Researcher: The target is the acyl carrier protein from Mollicutes: MDYTDQIIKELKKQGVKGNLTSNTNLKEVGLDSLDLMDMVVKLEDKFNIMVPDEELENIKTIGDLDKLIIKLKG

The starting antibody Fv, numbered sequentially along each chain, is: VH: QVQLQQSGAELARPGASVKLSCKASGYTFTDYYMNWVKQRTGQGLEWIGEIDPEDGITYYNEKFKGKATLTADKSSSTAYMQLSSLTSEDSAVYFCTRFNDLGSGPDAGKQYWGQGTLVTVSA VL: QAVVTQESALTTSPGETVTLTCRSSTGIDILESRVNWVQEKPDHLFTGLIGGTSNRAPGVPARFSGSLIGDKAALTITGAQTEDEAIYFCALYHKGIRVFGGGTKLTVL

Modeller: All structures and binding effects here are computational predictions, not laboratory measurements.

Researcher: Is heavy-chain Tyr32→Gln/Tyr33→Glu predicted to bind more strongly or more weakly than the starting design, our reference?

Modeller: More weakly, with no reliable pose. Tyr32 only grazes the target, but Tyr33 hydrogen-bonds to target Glu10 and packs against Glu10, Lys13 and Lys42. Glutamate sacrifices that ring and may repel Glu10.

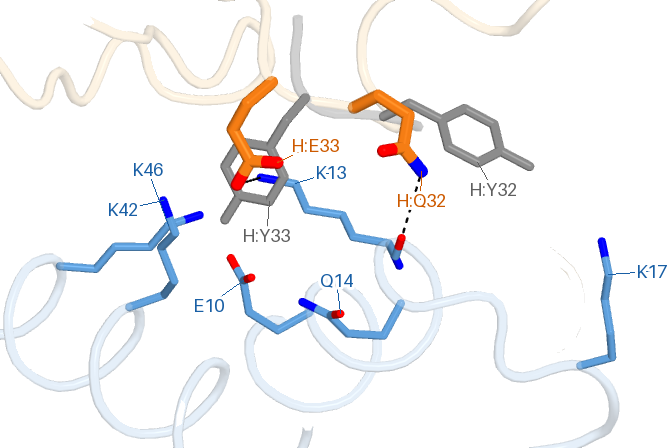
Heavy-chain Tyr32→Gln/Tyr33→Glu near target Glu10, Lys13 and Lys42, with old side chains gray, new ones orange and target residues blue. Throughout, dashed lines are the polar contacts of just the one model drawn; a bond that most other predictions lack is treated as absent in the text.

Researcher: Could heavy-chain Asp52→Leu/Tyr59→Arg/Asn100→Ile give a tighter hold?

Modeller: No, a far looser predicted hold, and the pose is uncertain. The variant removes Asp52's salt bridges to target Lys13 and Lys46, and Tyr59's packing on target Lys42 and Asp45. Either loss could matter; Asn100 makes little contact.

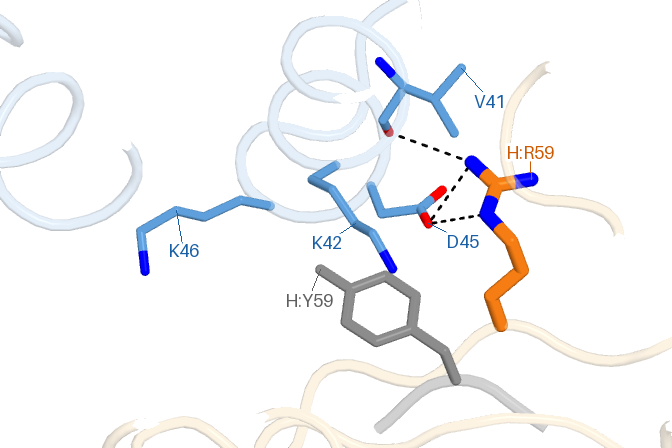
Heavy-chain Tyr59→Arg beside target Lys42 and Asp45.

Researcher: Does heavy-chain Ser104→Arg with light-chain Lys95→Arg improve or worsen binding?

Modeller: It improves predicted binding, making this the reference. Both arginines keep their predecessors' hydrogen bonds and add salt bridges, Arg104 to target Asp35 and Arg95 to target Asp53. Charge pairing may help, though neither change is tested alone.

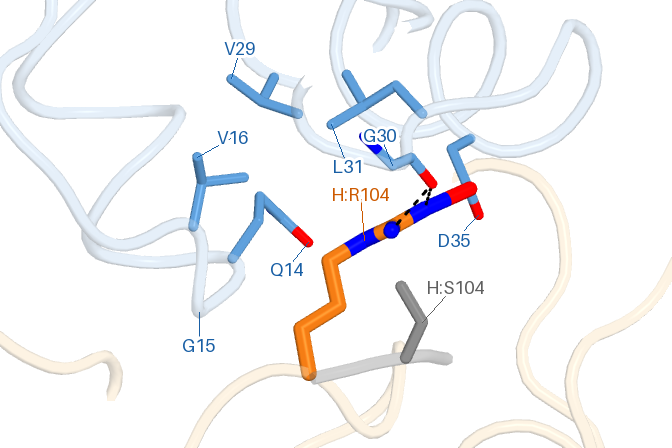
Heavy-chain Ser104→Arg near target Gly30 and Asp35, with the old binder laid onto the new pose.

Researcher: Say whether heavy-chain Ile57→Tyr/Leu102→Phe/Gly105→Ser raises binding.

Modeller: It does in the prediction, and all three carry forward. Tyr57 keeps isoleucine's packing on target Lys46 and adds hydrogen bonds to target Asp45. Phe102 extends leucine's contacts to target Val16 and Leu31, while Ser105 stays peripheral. The rings plausibly contribute, but their shares are unknown.

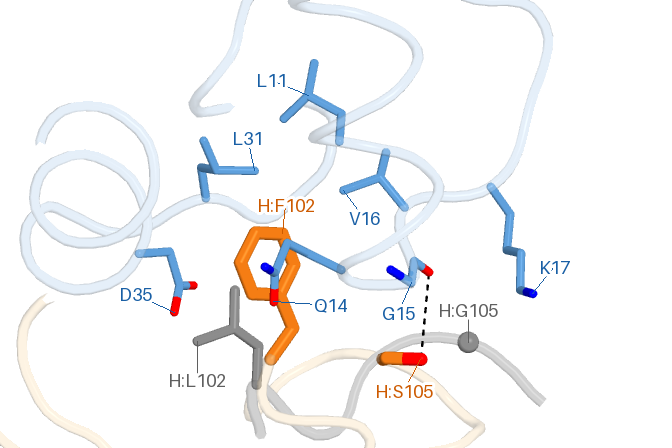
Heavy-chain Leu102→Phe/Gly105→Ser near target Gln14, Val16 and Leu31.

Researcher: Does heavy-chain Tyr57→Ser/Phe102→Gln with light-chain Tyr93→Ile strengthen the hold?

Modeller: No, predicted binding gets much weaker. Ser57 loses the hydrogen bonds to target Asp45, Gln102 retains only target Gln14, and Ile93 scarcely reaches target Asp38, where tyrosine packs. Removing three rings probably leaves too little contact.

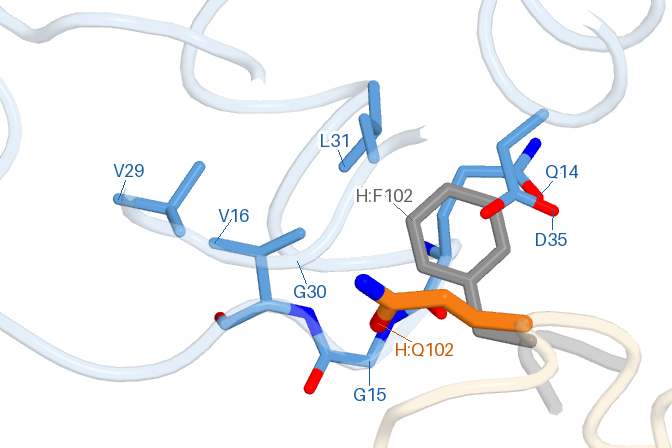
Heavy-chain Phe102→Gln near target Gln14, Val16 and Leu31.

Researcher: Is heavy-chain Asp52→Phe a stronger or weaker binder than the reference?

Modeller: A weaker one, as modelled. Phenylalanine still packs on target Lys13 but cannot form the salt bridge, and heavy-chain Tyr33 loses target Glu10. Bulk seems a poor substitute for charge here.

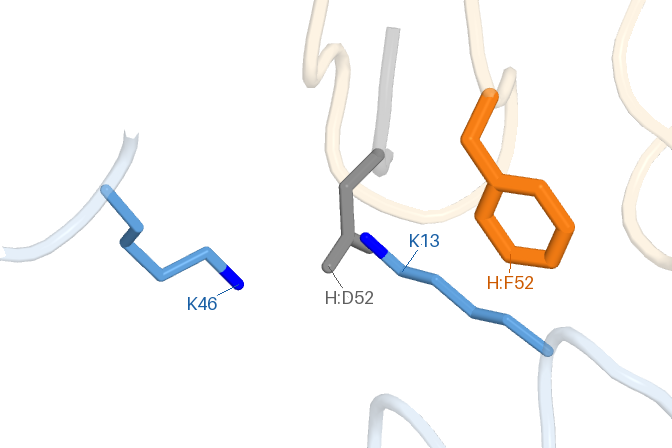
Heavy-chain Asp52→Phe beside target Lys13 and Lys46.

Researcher: Could heavy-chain Glu50→Leu/Asp101→Gln tighten the hold?

Modeller: No, the computed hold is far looser. Leu50 gives up the salt bridge to target Lys42, which heavy-chain Tyr59 also releases. Position 101 only brushes target Gln14 either way, so the lost charge pair is the likelier cause.

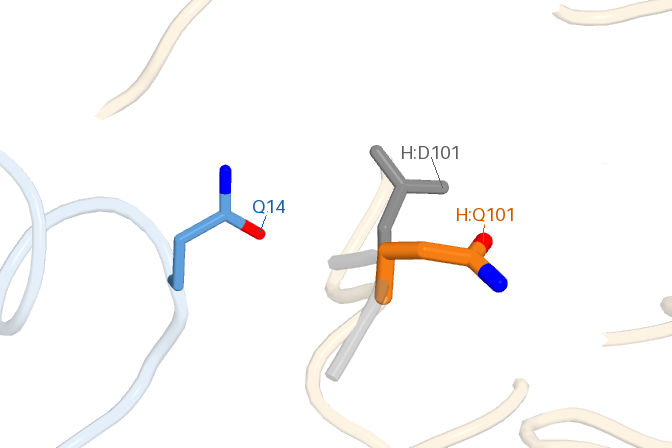
Heavy-chain Asp101→Gln near target Gln14.

Researcher: Can you tell me whether heavy-chain Asp55→Trp/Tyr57→Arg improves or worsens binding?

Modeller: It worsens predicted binding greatly. Trp55 swaps a salt bridge to target Lys46 for packing. Arg57 pairs with target Asp45 but loses tyrosine's hydrogen bonds and Lys46 contact. A more positive loop may suit this lysine-rich surface poorly.

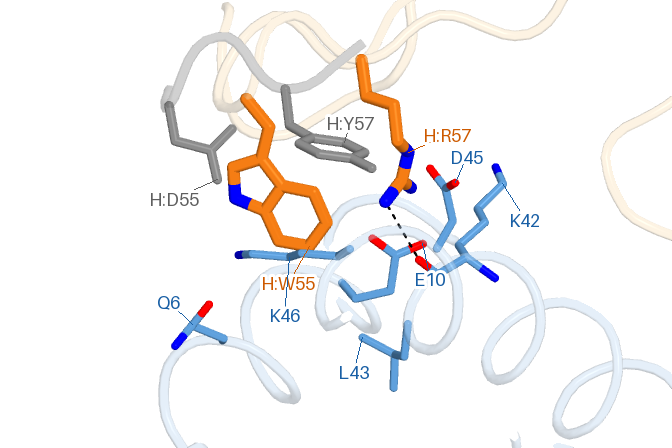
Heavy-chain Asp55→Trp/Tyr57→Arg near target Asp45 and Lys46.

Researcher: Say whether light-chain Ser54→Leu/Tyr93→Arg/Ile97→Val raises binding.

Modeller: It doesn't; predicted binding falls. Positions 54 and 97 make no lasting target contact. Arg93 loses tyrosine's packing on target Asp38 and sits near target Lys42, suggesting repulsion.

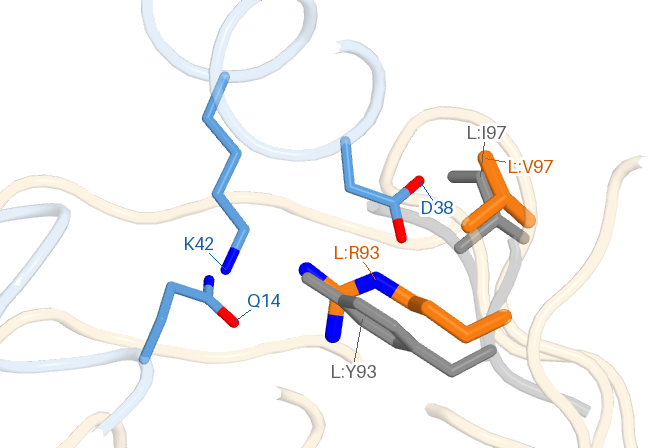
Light-chain Tyr93→Arg/Ile97→Val with target Asp38 and Lys42.

Researcher: Does heavy-chain Tyr59→Asp strengthen the hold?

Modeller: No, modelled binding weakens. Tyrosine hydrogen-bonds to the backbone of target Lys42 and packs on Lys42 and Asp45. Aspartate loses all this and brings a like charge near Asp45, so acidity apparently doesn't suit this spot.

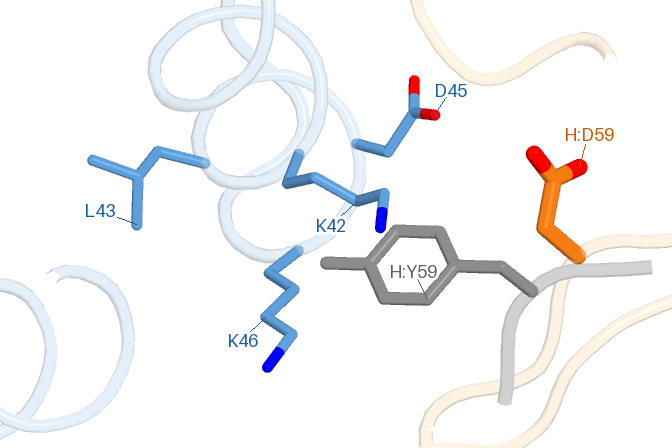
Heavy-chain Tyr59→Asp beside target Lys42 and Asp45.

Researcher: Is heavy-chain Tyr57→Trp/Phe102→Trp/Arg104→Phe a stronger or weaker binder?

Modeller: Neither; it is predicted to bind equivalently, so the reference stays. Trp57 keeps a hydrogen bond to target Asp45, Trp102 reaches target Leu11 and Met39, and Phe104 packs more widely than arginine. Losses elsewhere may offset this: heavy-chain Tyr59 releases target Lys42, and heavy-chain Asp107 releases target Lys17.

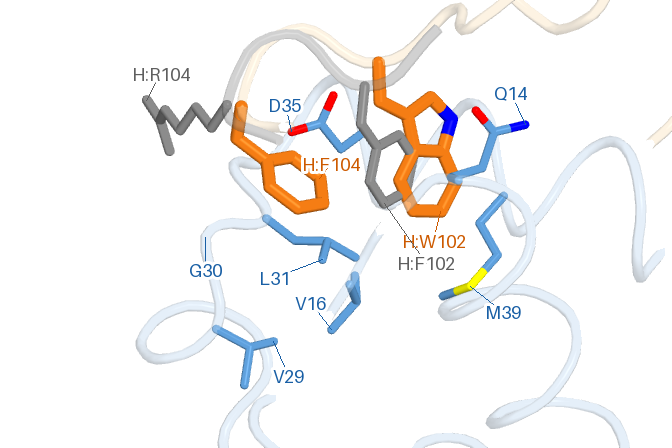
Heavy-chain Phe102→Trp/Arg104→Phe near target Leu31, Asp35 and Met39.

Researcher: Could heavy-chain Asp55→Ser/Phe102→Ser with light-chain Arg34→Pro give a tighter hold?

Modeller: No, a much looser predicted hold, without a dependable pose. The changes remove Phe102's ring, Asp55's salt bridge to target Lys46, and Arg34's bridges to target Asp32 and Asp35. Their effects can't be separated.

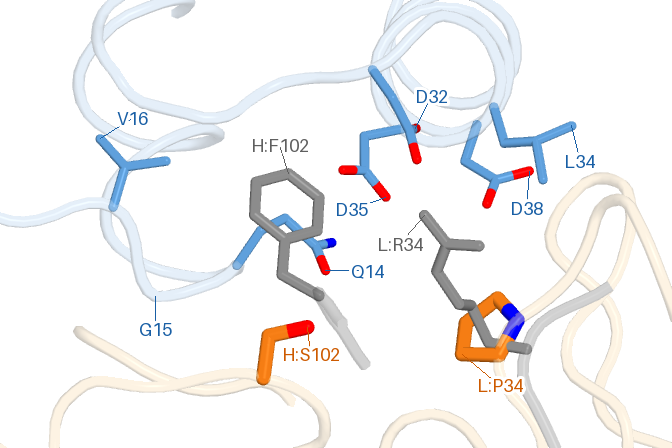
Heavy-chain Phe102→Ser and light-chain Arg34→Pro near target Gln14, Asp32 and Asp35, with the variant laid onto the reference pose.

Researcher: Does light-chain Leu31→Trp improve or worsen binding?

Modeller: Neither; it looks neutral in the prediction and isn't kept. Both side chains merely skim target Leu34, so the added bulk apparently finds nothing to grip.

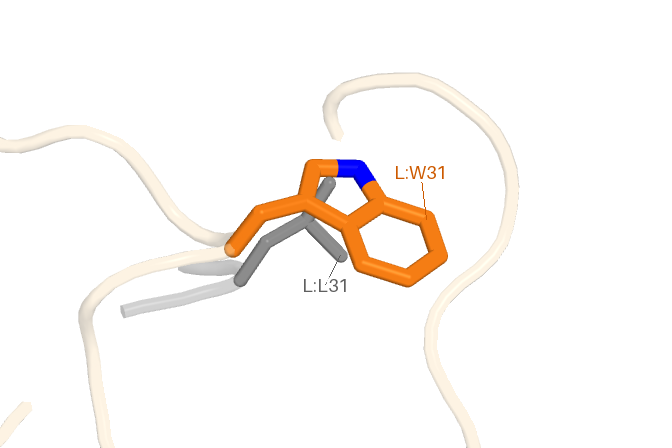
Light-chain Leu31→Trp, with no target residue close enough to draw.

Researcher: Say whether heavy-chain Arg104→Tyr raises binding.

Modeller: It doesn't; predicted binding is flat, and arginine stays. In the current reference, Arg104 only packs on target Gly30, and tyrosine lightly touches Gly30 and Asp35. The positive charge appears dispensable here.

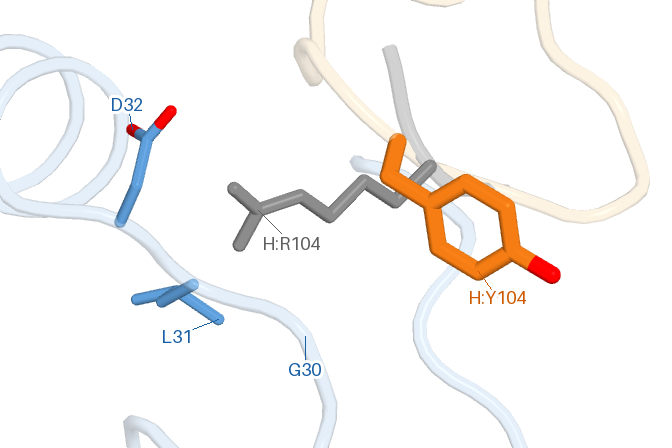
Heavy-chain Arg104→Tyr near target Gly30 and Leu31.

Researcher: Does heavy-chain Asp52→Glu strengthen the hold?

Modeller: No, computed binding gets weaker. Glutamate keeps the bridge to target Lys13 and adds one to Lys46, but approaches target Glu10, while heavy-chain Thr30 and Glu54 lose their bonds to Lys13. Length seems to matter as well as charge.

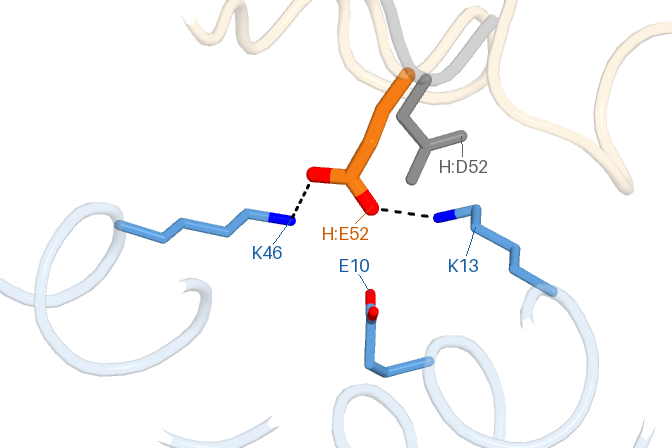
Heavy-chain Asp52→Glu among target Glu10, Lys13 and Lys46.

Researcher: Is heavy-chain Tyr59→Glu/Ser105→His a stronger or weaker binder?

Modeller: A weaker one, by prediction. His105 gains packing on the target's Gly15 to Lys17 loop and a backbone hydrogen bond. But Glu59, like aspartate earlier, loses tyrosine's contacts and faces target Asp45, which probably outweighs that gain.

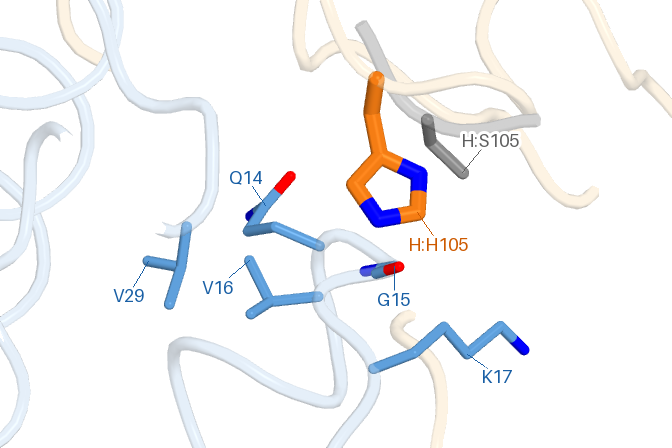
Heavy-chain Ser105→His beside target Gly15, Val16 and Lys17.

Researcher: Could heavy-chain Phe102→Leu/Asp107→Thr with light-chain Arg95→Leu tighten the hold?

Modeller: No, the predicted hold is looser. Leu102 loses target Val16, Leu31 and Asp35, and Thr107 drops the salt bridge to target Lys17. Leu95 preserves arginine's contacts with target Met37, Asp38 and Val41, so the heavy-chain changes are the likelier cause.

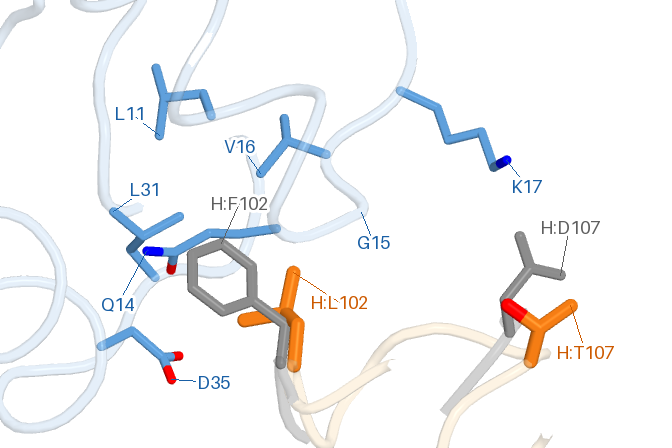
Heavy-chain Phe102→Leu/Asp107→Thr near target Val16, Lys17 and Leu31.

Researcher: Can you tell me whether light-chain Gly96→Tyr improves or worsens binding?

Modeller: It improves predicted binding and becomes the reference. Glycine hardly meets the target, whereas tyrosine packs on target Val41, Lys42 and Asp45 and hydrogen-bonds to Asp45. Covering this helix surface apparently outweighs the contacts that heavy-chain Phe102 and Asp107 lose.

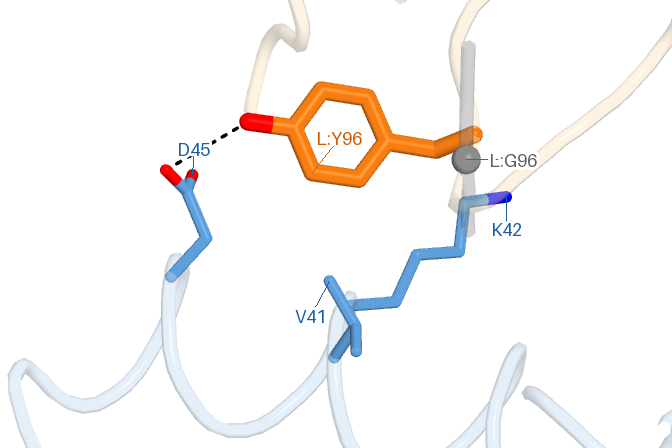
Light-chain Gly96→Tyr against target Val41, Lys42 and Asp45.

Researcher: Which design is best overall?

Modeller: That one, predicted to bind far better than the start, with a confidently modelled interface. It carries heavy-chain Ile57→Tyr/Leu102→Phe/Ser104→Arg/Gly105→Ser and light-chain Lys95→Arg/Gly96→Tyr.

Its sequence is: VH: QVQLQQSGAELARPGASVKLSCKASGYTFTDYYMNWVKQRTGQGLEWIGEIDPEDGYTYYNEKFKGKATLTADKSSSTAYMQLSSLTSEDSAVYFCTRFNDFGRSPDAGKQYWGQGTLVTVSA VL: QAVVTQESALTTSPGETVTLTCRSSTGIDILESRVNWVQEKPDHLFTGLIGGTSNRAPGVPARFSGSLIGDKAALTITGAQTEDEAIYFCALYHRYIRVFGGGTKLTVL

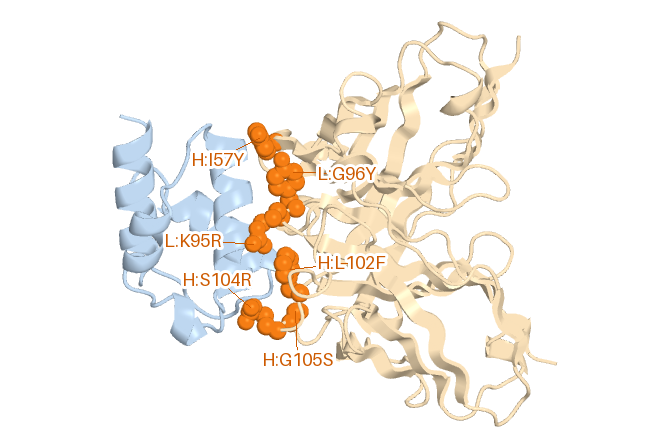
The final complex, with the target pale blue, the binder pale orange and side chains that differ from the start as orange spheres.

Researcher: What does this target want from a binder?

Modeller: The predictions favor acids at heavy-chain 50, 52, 54 and 55, facing target Lys9, Lys13, Lys42 and Lys46, with the shorter aspartate at 52. They favor tyrosines, which both pack and hydrogen-bond, at heavy-chain 33 by target Glu10, and at heavy-chain 57 and 59 and light-chain 96 around target Asp45.

Light-chain Arg34, Tyr93 and Arg95 cover the target's acidic stretch at Asp35 and Asp38. An aromatic ring seems preferable at heavy-chain 102, though it finally packs only on target Gln14, while heavy-chain 104 accepts arginine or a ring. The evidence is firmest for heavy-chain 52 and 59 and light-chain 96, where single changes shift predicted binding.

The predictions argue against stripping interface rings or salt bridges, and against placing acids beside target Glu10 or Asp45 or a base beside target Lys42. Extra bulk that hardly reaches the target brings no predicted gain.